Student: The target is a DUF3168 domain-containing protein from Actinoplanes, possibly a single domain of it: MITEHAAPVLAALRGIANPALTVSDGPADPQNPPDLPYVVPYISIDVPDAVSFEEAYDKVTCTIAVHSVAGNSDAVRRVADRVLAALLGLRPVIPGRDCSRIRRVDGQPPDWDRSTGRLLVWQVDVFEYETLPG

The starting design is a 77-residue minibinder: SEELYRALEELSKNIHARPQAKYLFNKAARKYGGDRERIMEEFVEDAYRVYVDNFPQFRGFEDEEFKRVLREFYRRQ

A model of the two together, with the target as the first chain:
Amino acid sequence: MITEHAAPVLAALRGIANPALTVSDGPADPQNPPDLPYVVPYISIDVPDAVSFEEAYDKVTCTIAVHSVAGNSDAVRRVADRVLAALLGLRPVIPGRDCSRIRRVDGQPPDWDRSTGRLLVWQVDVFEYETLPG
Amino acid sequence: SEELYRALEELSKNIHARPQAKYLFNKAARKYGGDRERIMEEFVEDAYRVYVDNFPQFRGFEDEEFKRVLREFYRRQ
């Protein structure tokens, strides 16, 4: 279930080009992070409670929290704009499911961290889409 | 479980995971204001879902045990 919903989102992010954008899938090695800039997506699903003997999976909500990471605030905003362009309004294709368009539902402004000895700036943008059997 | 605590300790040092935990906590705080118990419960539910779906080291644990450990771990933070 989660793999099917994550795949089209990861494909869209990995398809960002001219220039390509590094996509870090899941926990990267903190001792060996990607070169700046990059994005870290966190993809999760919410399905209806399955304790009923009625239809348990009439709607799935997929939430995509994308962390854009760069060396300064202007750079992180440019990365986040590219993420928005790749995801906003996209209708994922999942065999056997009717998918809504991806919409942006939340975010946080740029924040920073110096604990690694260099400045890292990140921005969170949160997207959502829904699926039904169909 | 010692495996879960160790995995959470390792995750808490990960520069990619800290901003996601911070985001989830801020979201819960915006929703419930100063209601610390509701904030913790919302955060634990959200963190559980994110960690299980995105971090393979957190798969294979009982849901309620994981949520209990998450609650305990983040209360100490």

Where does it sit?

Tutor: Its second and third helices lie across the target's strands, around Y42, H67 and W122, and reach nearby loops. All structures and rankings here come from computation, and no affinity is measured. Each variant is compared with the reference, the best design so far.

Student: Take N14S+H16D+D53N. Binder N14 grazes target P27, A28 and P30; H16 contacts A28, Y38, V40 and Y42; D53 touches I2 and S44 and hydrogen-bonds to I45's backbone.

Tutor: The variant ranks lower. S14 only brushes target P27, D16 keeps histidine's contacts, and N53 loses the I45 bond. That loss may matter, though it isn't isolated.

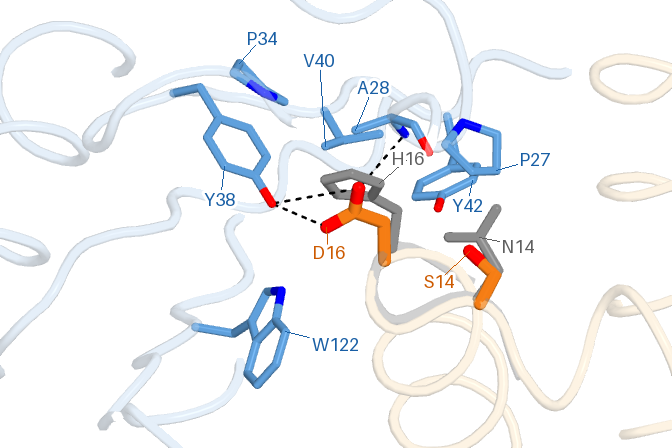
H16D and N14S near target P27, A28 and Y38, with old side chains gray, new ones orange and target residues blue. Here and below, any dashes link polar atoms that lie close in one sampled model; some don't hold up in repeat predictions, and the text doesn't count them.

Student: What about I15W+R49V+N54V? Binder I15 rests on target T116, R49 touches S44 and pairs with D46, and N54 lies against Y42, hydrogen-bonding to I43's backbone.

Tutor: It ranks far lower, with no reliable placement. Added bulk or the removal of either polar anchor could be responsible.

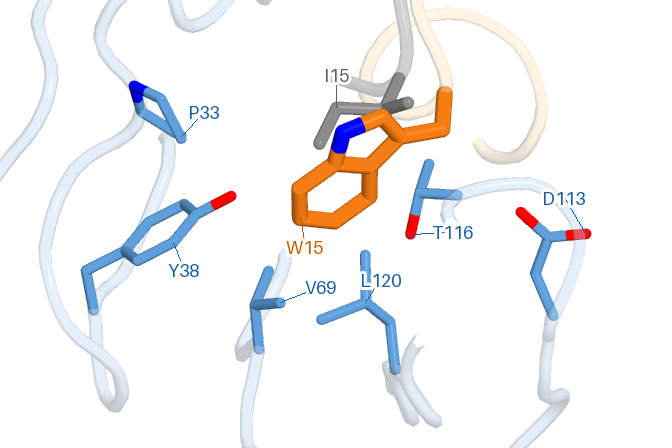
I15W near target Y38, T116 and L120.

Student: And H16I+N54L, replacing the binder's hydrogen-bonding side chains at target Y38 and I43?

Tutor: Far lower, and the docking is uncertain. Neither new side chain can hydrogen-bond, but their effects can't be separated.

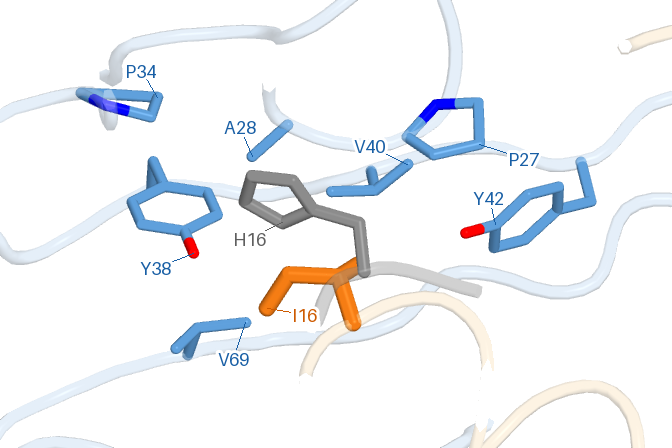
H16I near target A28, Y38 and V40.

Student: How does N54R fare alone, at that spot beside target Y42 and I43?

Tutor: It ranks far lower, without a dependable pose. Asparagine's short amide probably fits the strand's backbone in a way that long arginine cannot.

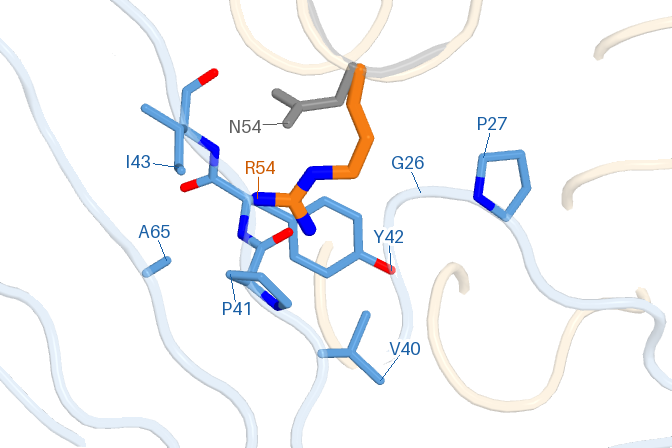
N54R overlaid on the earlier pose, near target Y42 and I43.

Student: Consider R30K+F55D. Binder R30 forms a salt bridge with target D106, and F55 leans on P27 and Y42.

Tutor: The ranking falls a long way, and no clear pose emerges. Lysine preserves the charge, so I suspect the short, acidic aspartate beside those rings, though neither substitution is tested alone.

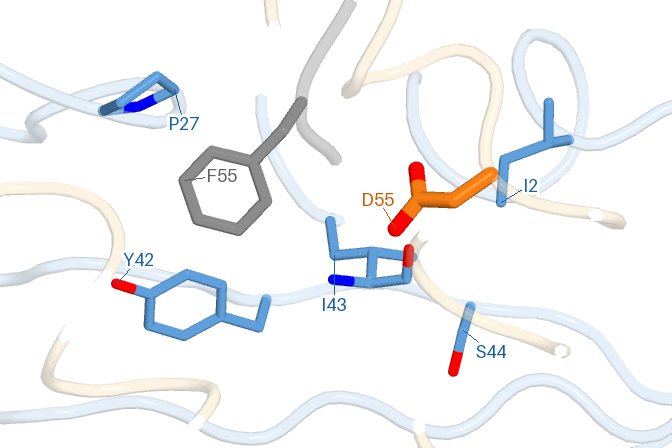
F55D overlaid on the earlier pose, near target P27 and Y42.

Student: What does P19S do, where the binder's proline sits against target W122?

Tutor: It ranks about level. Serine keeps that contact and adds a hydrogen bond to W122, while binder R18 loses target D113 and S115. Gain and loss may cancel.

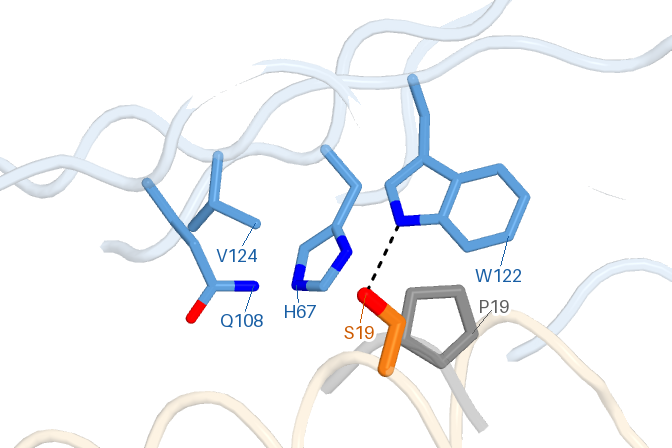
P19S near target H67 and W122.

Student: Next is R49M+V50S. Binder R49 contacts target S44 and D46, while V50 presses on Y42.

Tutor: This one ranks lower. Both new residues only skim the target, so losing the salt bridge, the hydrophobic packing or both probably explains it.

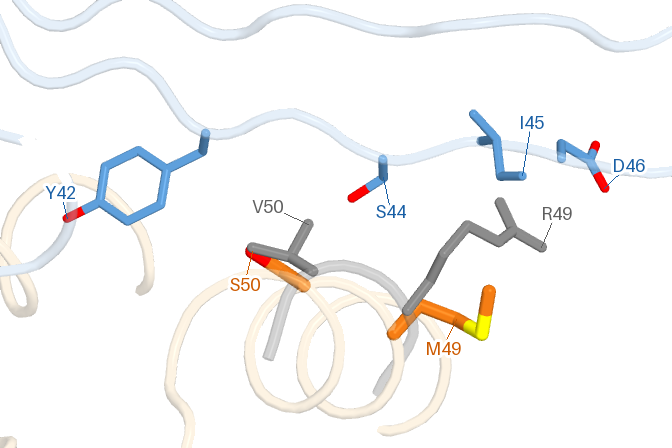
R49M and V50S near target Y42, S44 and D46.

Student: And Y23V? The binder's tyrosine hydrogen-bonds to target D106 and covers Q108, V124 and V126.

Tutor: The ranking hardly moves. The pose shifts, with valine against target A65 and V126. Binder R18 and K22 lose their salt bridges, but I15 gains packing on target D113 and W122, perhaps compensating.

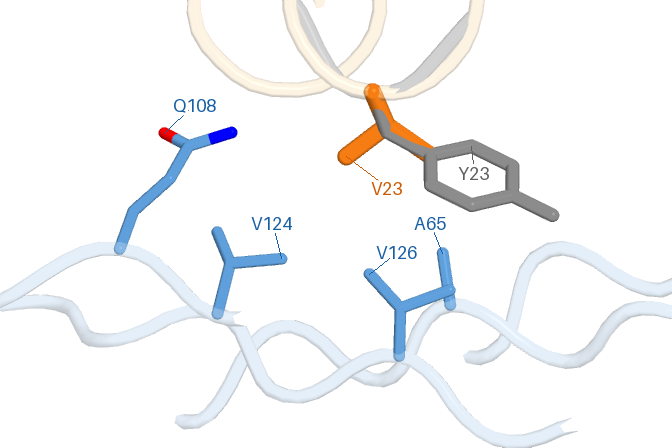
Y23V near target A65 and V126, with the old binder overlaid on the new pose.

Student: How about I15E, replacing the isoleucine on target T116?

Tutor: It ranks lower, although glutamate touches target T116 and L120, hydrogen-bonds to Y38 and pairs with R118. The contacts don't explain this; stripping water from a charge may cost more than those bonds return.

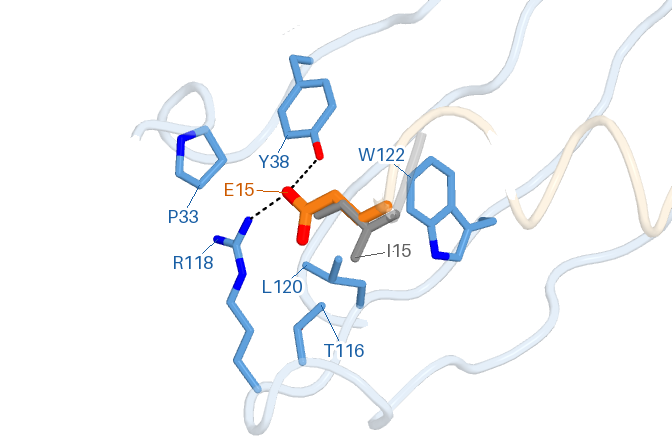
I15E near target Y38, T116 and R118.

Student: Then Q20M+E41R. Binder Q20 touches target Y42 and hydrogen-bonds to H67; E41 has no lasting target contact.

Tutor: The pair ranks lower. M20 keeps Y42 but loses H67, and binder H16 gives up target Y38, V40 and Y42. Since R41 also stays clear of the interface, losing glutamine's amide is the likelier cause.

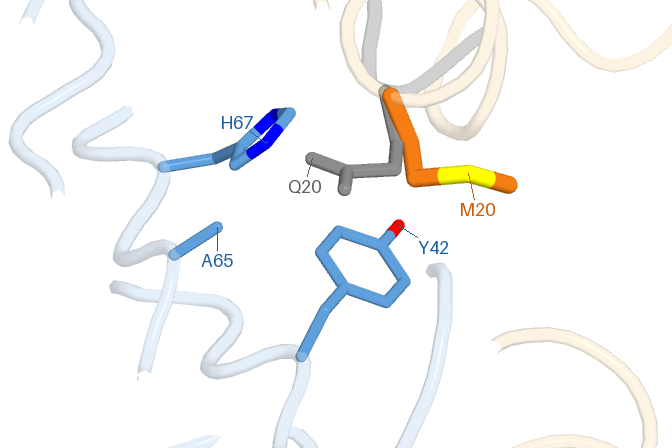
Q20M near target Y42 and H67.

Student: What of K13Y+N14M+H16I? Binder K13 and N14 brush the target loop around P30, and H16 hydrogen-bonds to Y38.

Tutor: Lower than the reference. Y13 adds little, M14 meets target P27, and I16 lies on P27, A28 and V40 without Y38. The extra hydrophobic surface apparently doesn't pay in this arrangement.

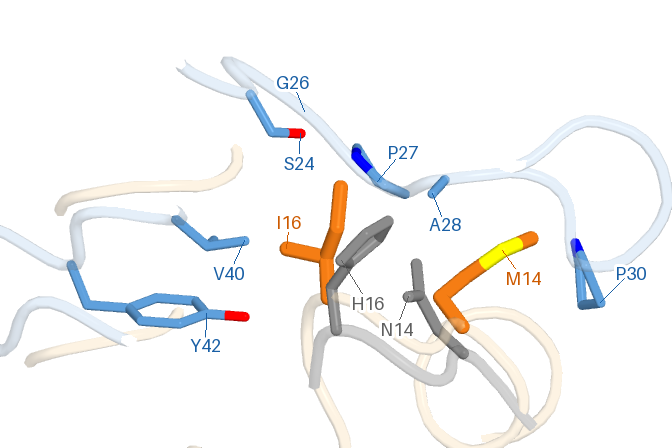
H16I and N14M near target P27, A28 and V40.

Student: And H16D+N26D? Binder H16 hydrogen-bonds to target Y38, and N26 to Q108.

Tutor: The ranking is essentially unchanged. The aspartates preserve both bonds, and D16 adds one to target A28's backbone. That suggests H16D was not the main problem in the first variant.

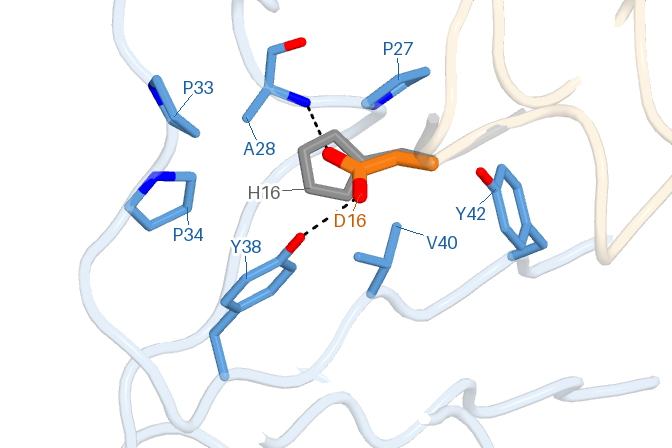
H16D near target A28, Y38 and V40.

Student: Take R18H+Y23L+F55L. Binder R18 engages target D113 and S115, Y23 spans D106 to V126, and F55 contacts P27 and Y42.

Tutor: It ranks far lower, and its placement is unreliable. Shrinking side chains in three separate patches may remove too much at once.

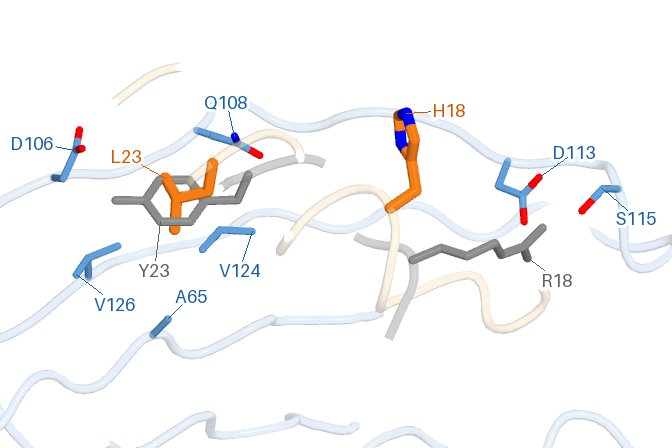
Y23L and R18H near target D106, D113 and V126.

Student: What happens with I15P, at the contact with target T116?

Tutor: It ranks higher and becomes the reference. Proline keeps T116, while binder H16 leaves target Y38 and V40 for P30 and T116, and A17 meets P27. Proline often suits a helix's first turn, and may help by stiffening the start of helix 2.

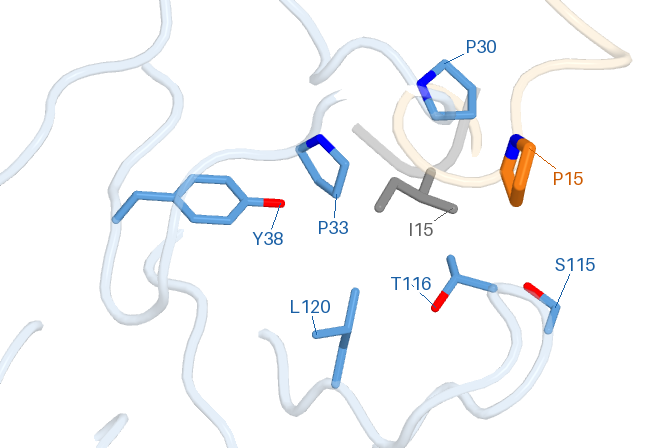
I15P near target P30 and T116.

Student: On that background, N14D+H16I+P19S? Binder N14 now touches target P30 and hydrogen-bonds to A28's backbone, H16 contacts A28, P30 and T116, and P19 rests on W122.

Tutor: This ranks higher, so all three substitutions carry forward. D14 keeps the A28 bond and touches target P27. I16 settles among target V40, H67, V69 and W122, and S19 hydrogen-bonds to H67 and W122. Isoleucine never showed this fit in earlier variants, so its new neighbours may let it reach the hydrophobic patch. No single substitution can take the credit.

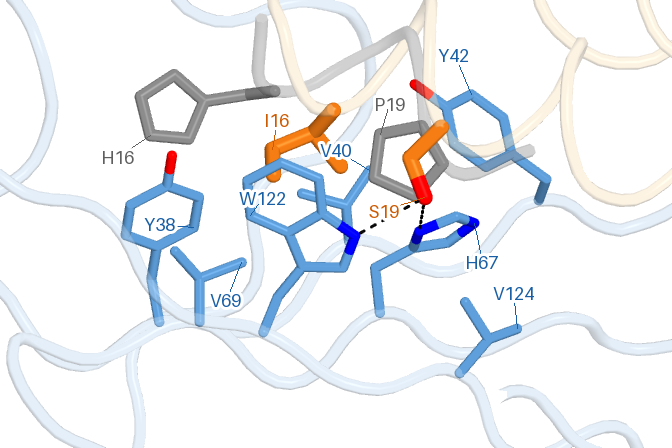
H16I and P19S near target V40, H67, V69 and W122, with the old binder overlaid on the new pose.

Student: What about D53Q? The binder's aspartate touches target I2 and S44 and hydrogen-bonds to I45's backbone.

Tutor: It ranks about the same, so the reference stands. Glutamine retains all of those contacts, suggesting that the charge is dispensable. Its extra length may preserve the bond that asparagine lost.

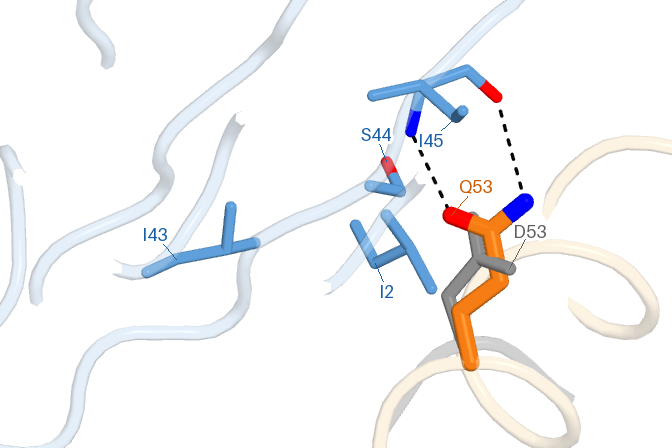
D53Q near target I2, S44 and I45.

Student: And D53Q+F55K, which also replaces the phenylalanine on target G26, P27 and Y42?

Tutor: The combination ranks higher and is the new reference. Q53 holds its contacts, and K55 touches only target Y42. Because D53Q alone was neutral, lysine probably makes the difference, at least alongside glutamine. The contacts don't show why, though a positive charge might suit this acidic target.

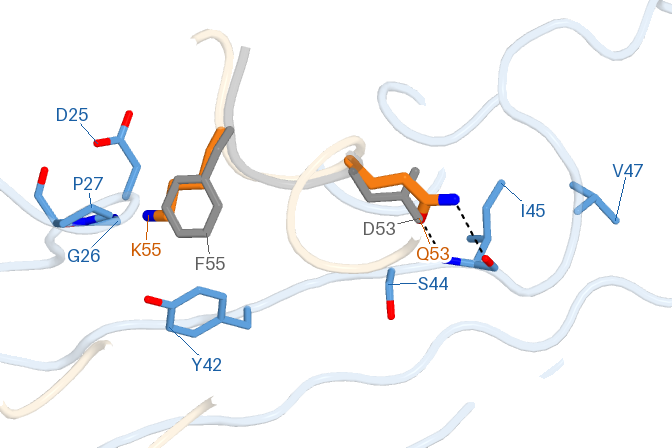
D53Q and F55K near target P27, Y42 and I45.

Student: Now D14V+I16L+Q20W. Binder D14 touches target P27, I16 sits among V40, H67, V69 and W122, and Q20 contacts Y42 and hydrogen-bonds to H67.

Tutor: It ranks far lower, with no trustworthy pose. Tryptophan may crowd the space by target H67, but either other substitution could contribute.

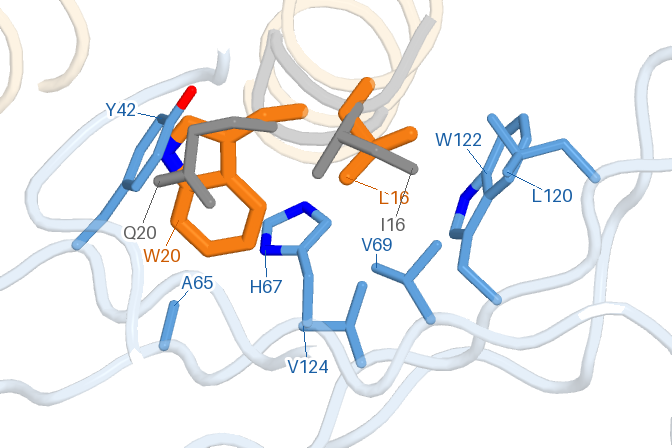
I16L and Q20W near target Y42, H67 and W122.

Student: Which design comes out best overall?

Tutor: The one carrying N14D+I15P+H16I+P19S+D53Q+F55K, which ranks far higher than the start and has a confidently predicted interface: SEELYRALEELSKDPIARSQAKYLFNKAARKYGGDRERIMEEFVEDAYRVYVQNKPQFRGFEDEEFKRVLREFYRRQ

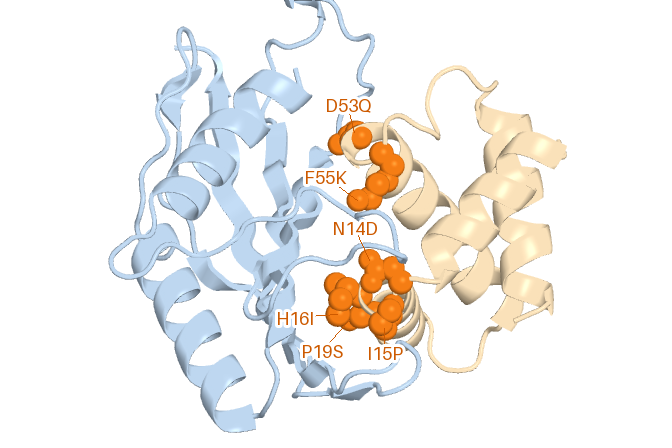
The final complex, with the target pale blue, the binder pale orange and side chains that differ from the start as orange spheres.

Student: So what does this target want from a binder?

Tutor: The predictions favor proline at binder position 15, with isoleucine at 16 against target V40, V69 and W122, as part of a set with D14 and S19. Small, polar S19 and the amide of Q20 supply hydrogen bonds to target H67.

Along the target's I43 to I45 strand, they favor backbone hydrogen bonds from asparagine at binder 54 and aspartate or glutamine at 53. Binder V50 and the long side chain of K55 cover target Y42. Binder R18, K22 and R30 pair with target D113, D111 and D106, although the first two bridges can be lost without a drop in rank. Position 23 accepts tyrosine or valine.

Avoid glutamate at binder 15 and replacements for N54. Be wary of losing Q20, or R49 and V50 together, though that evidence comes from combined substitutions. Extra contacts alone don't ensure a higher rank, and a side chain's fit can depend on its neighbours.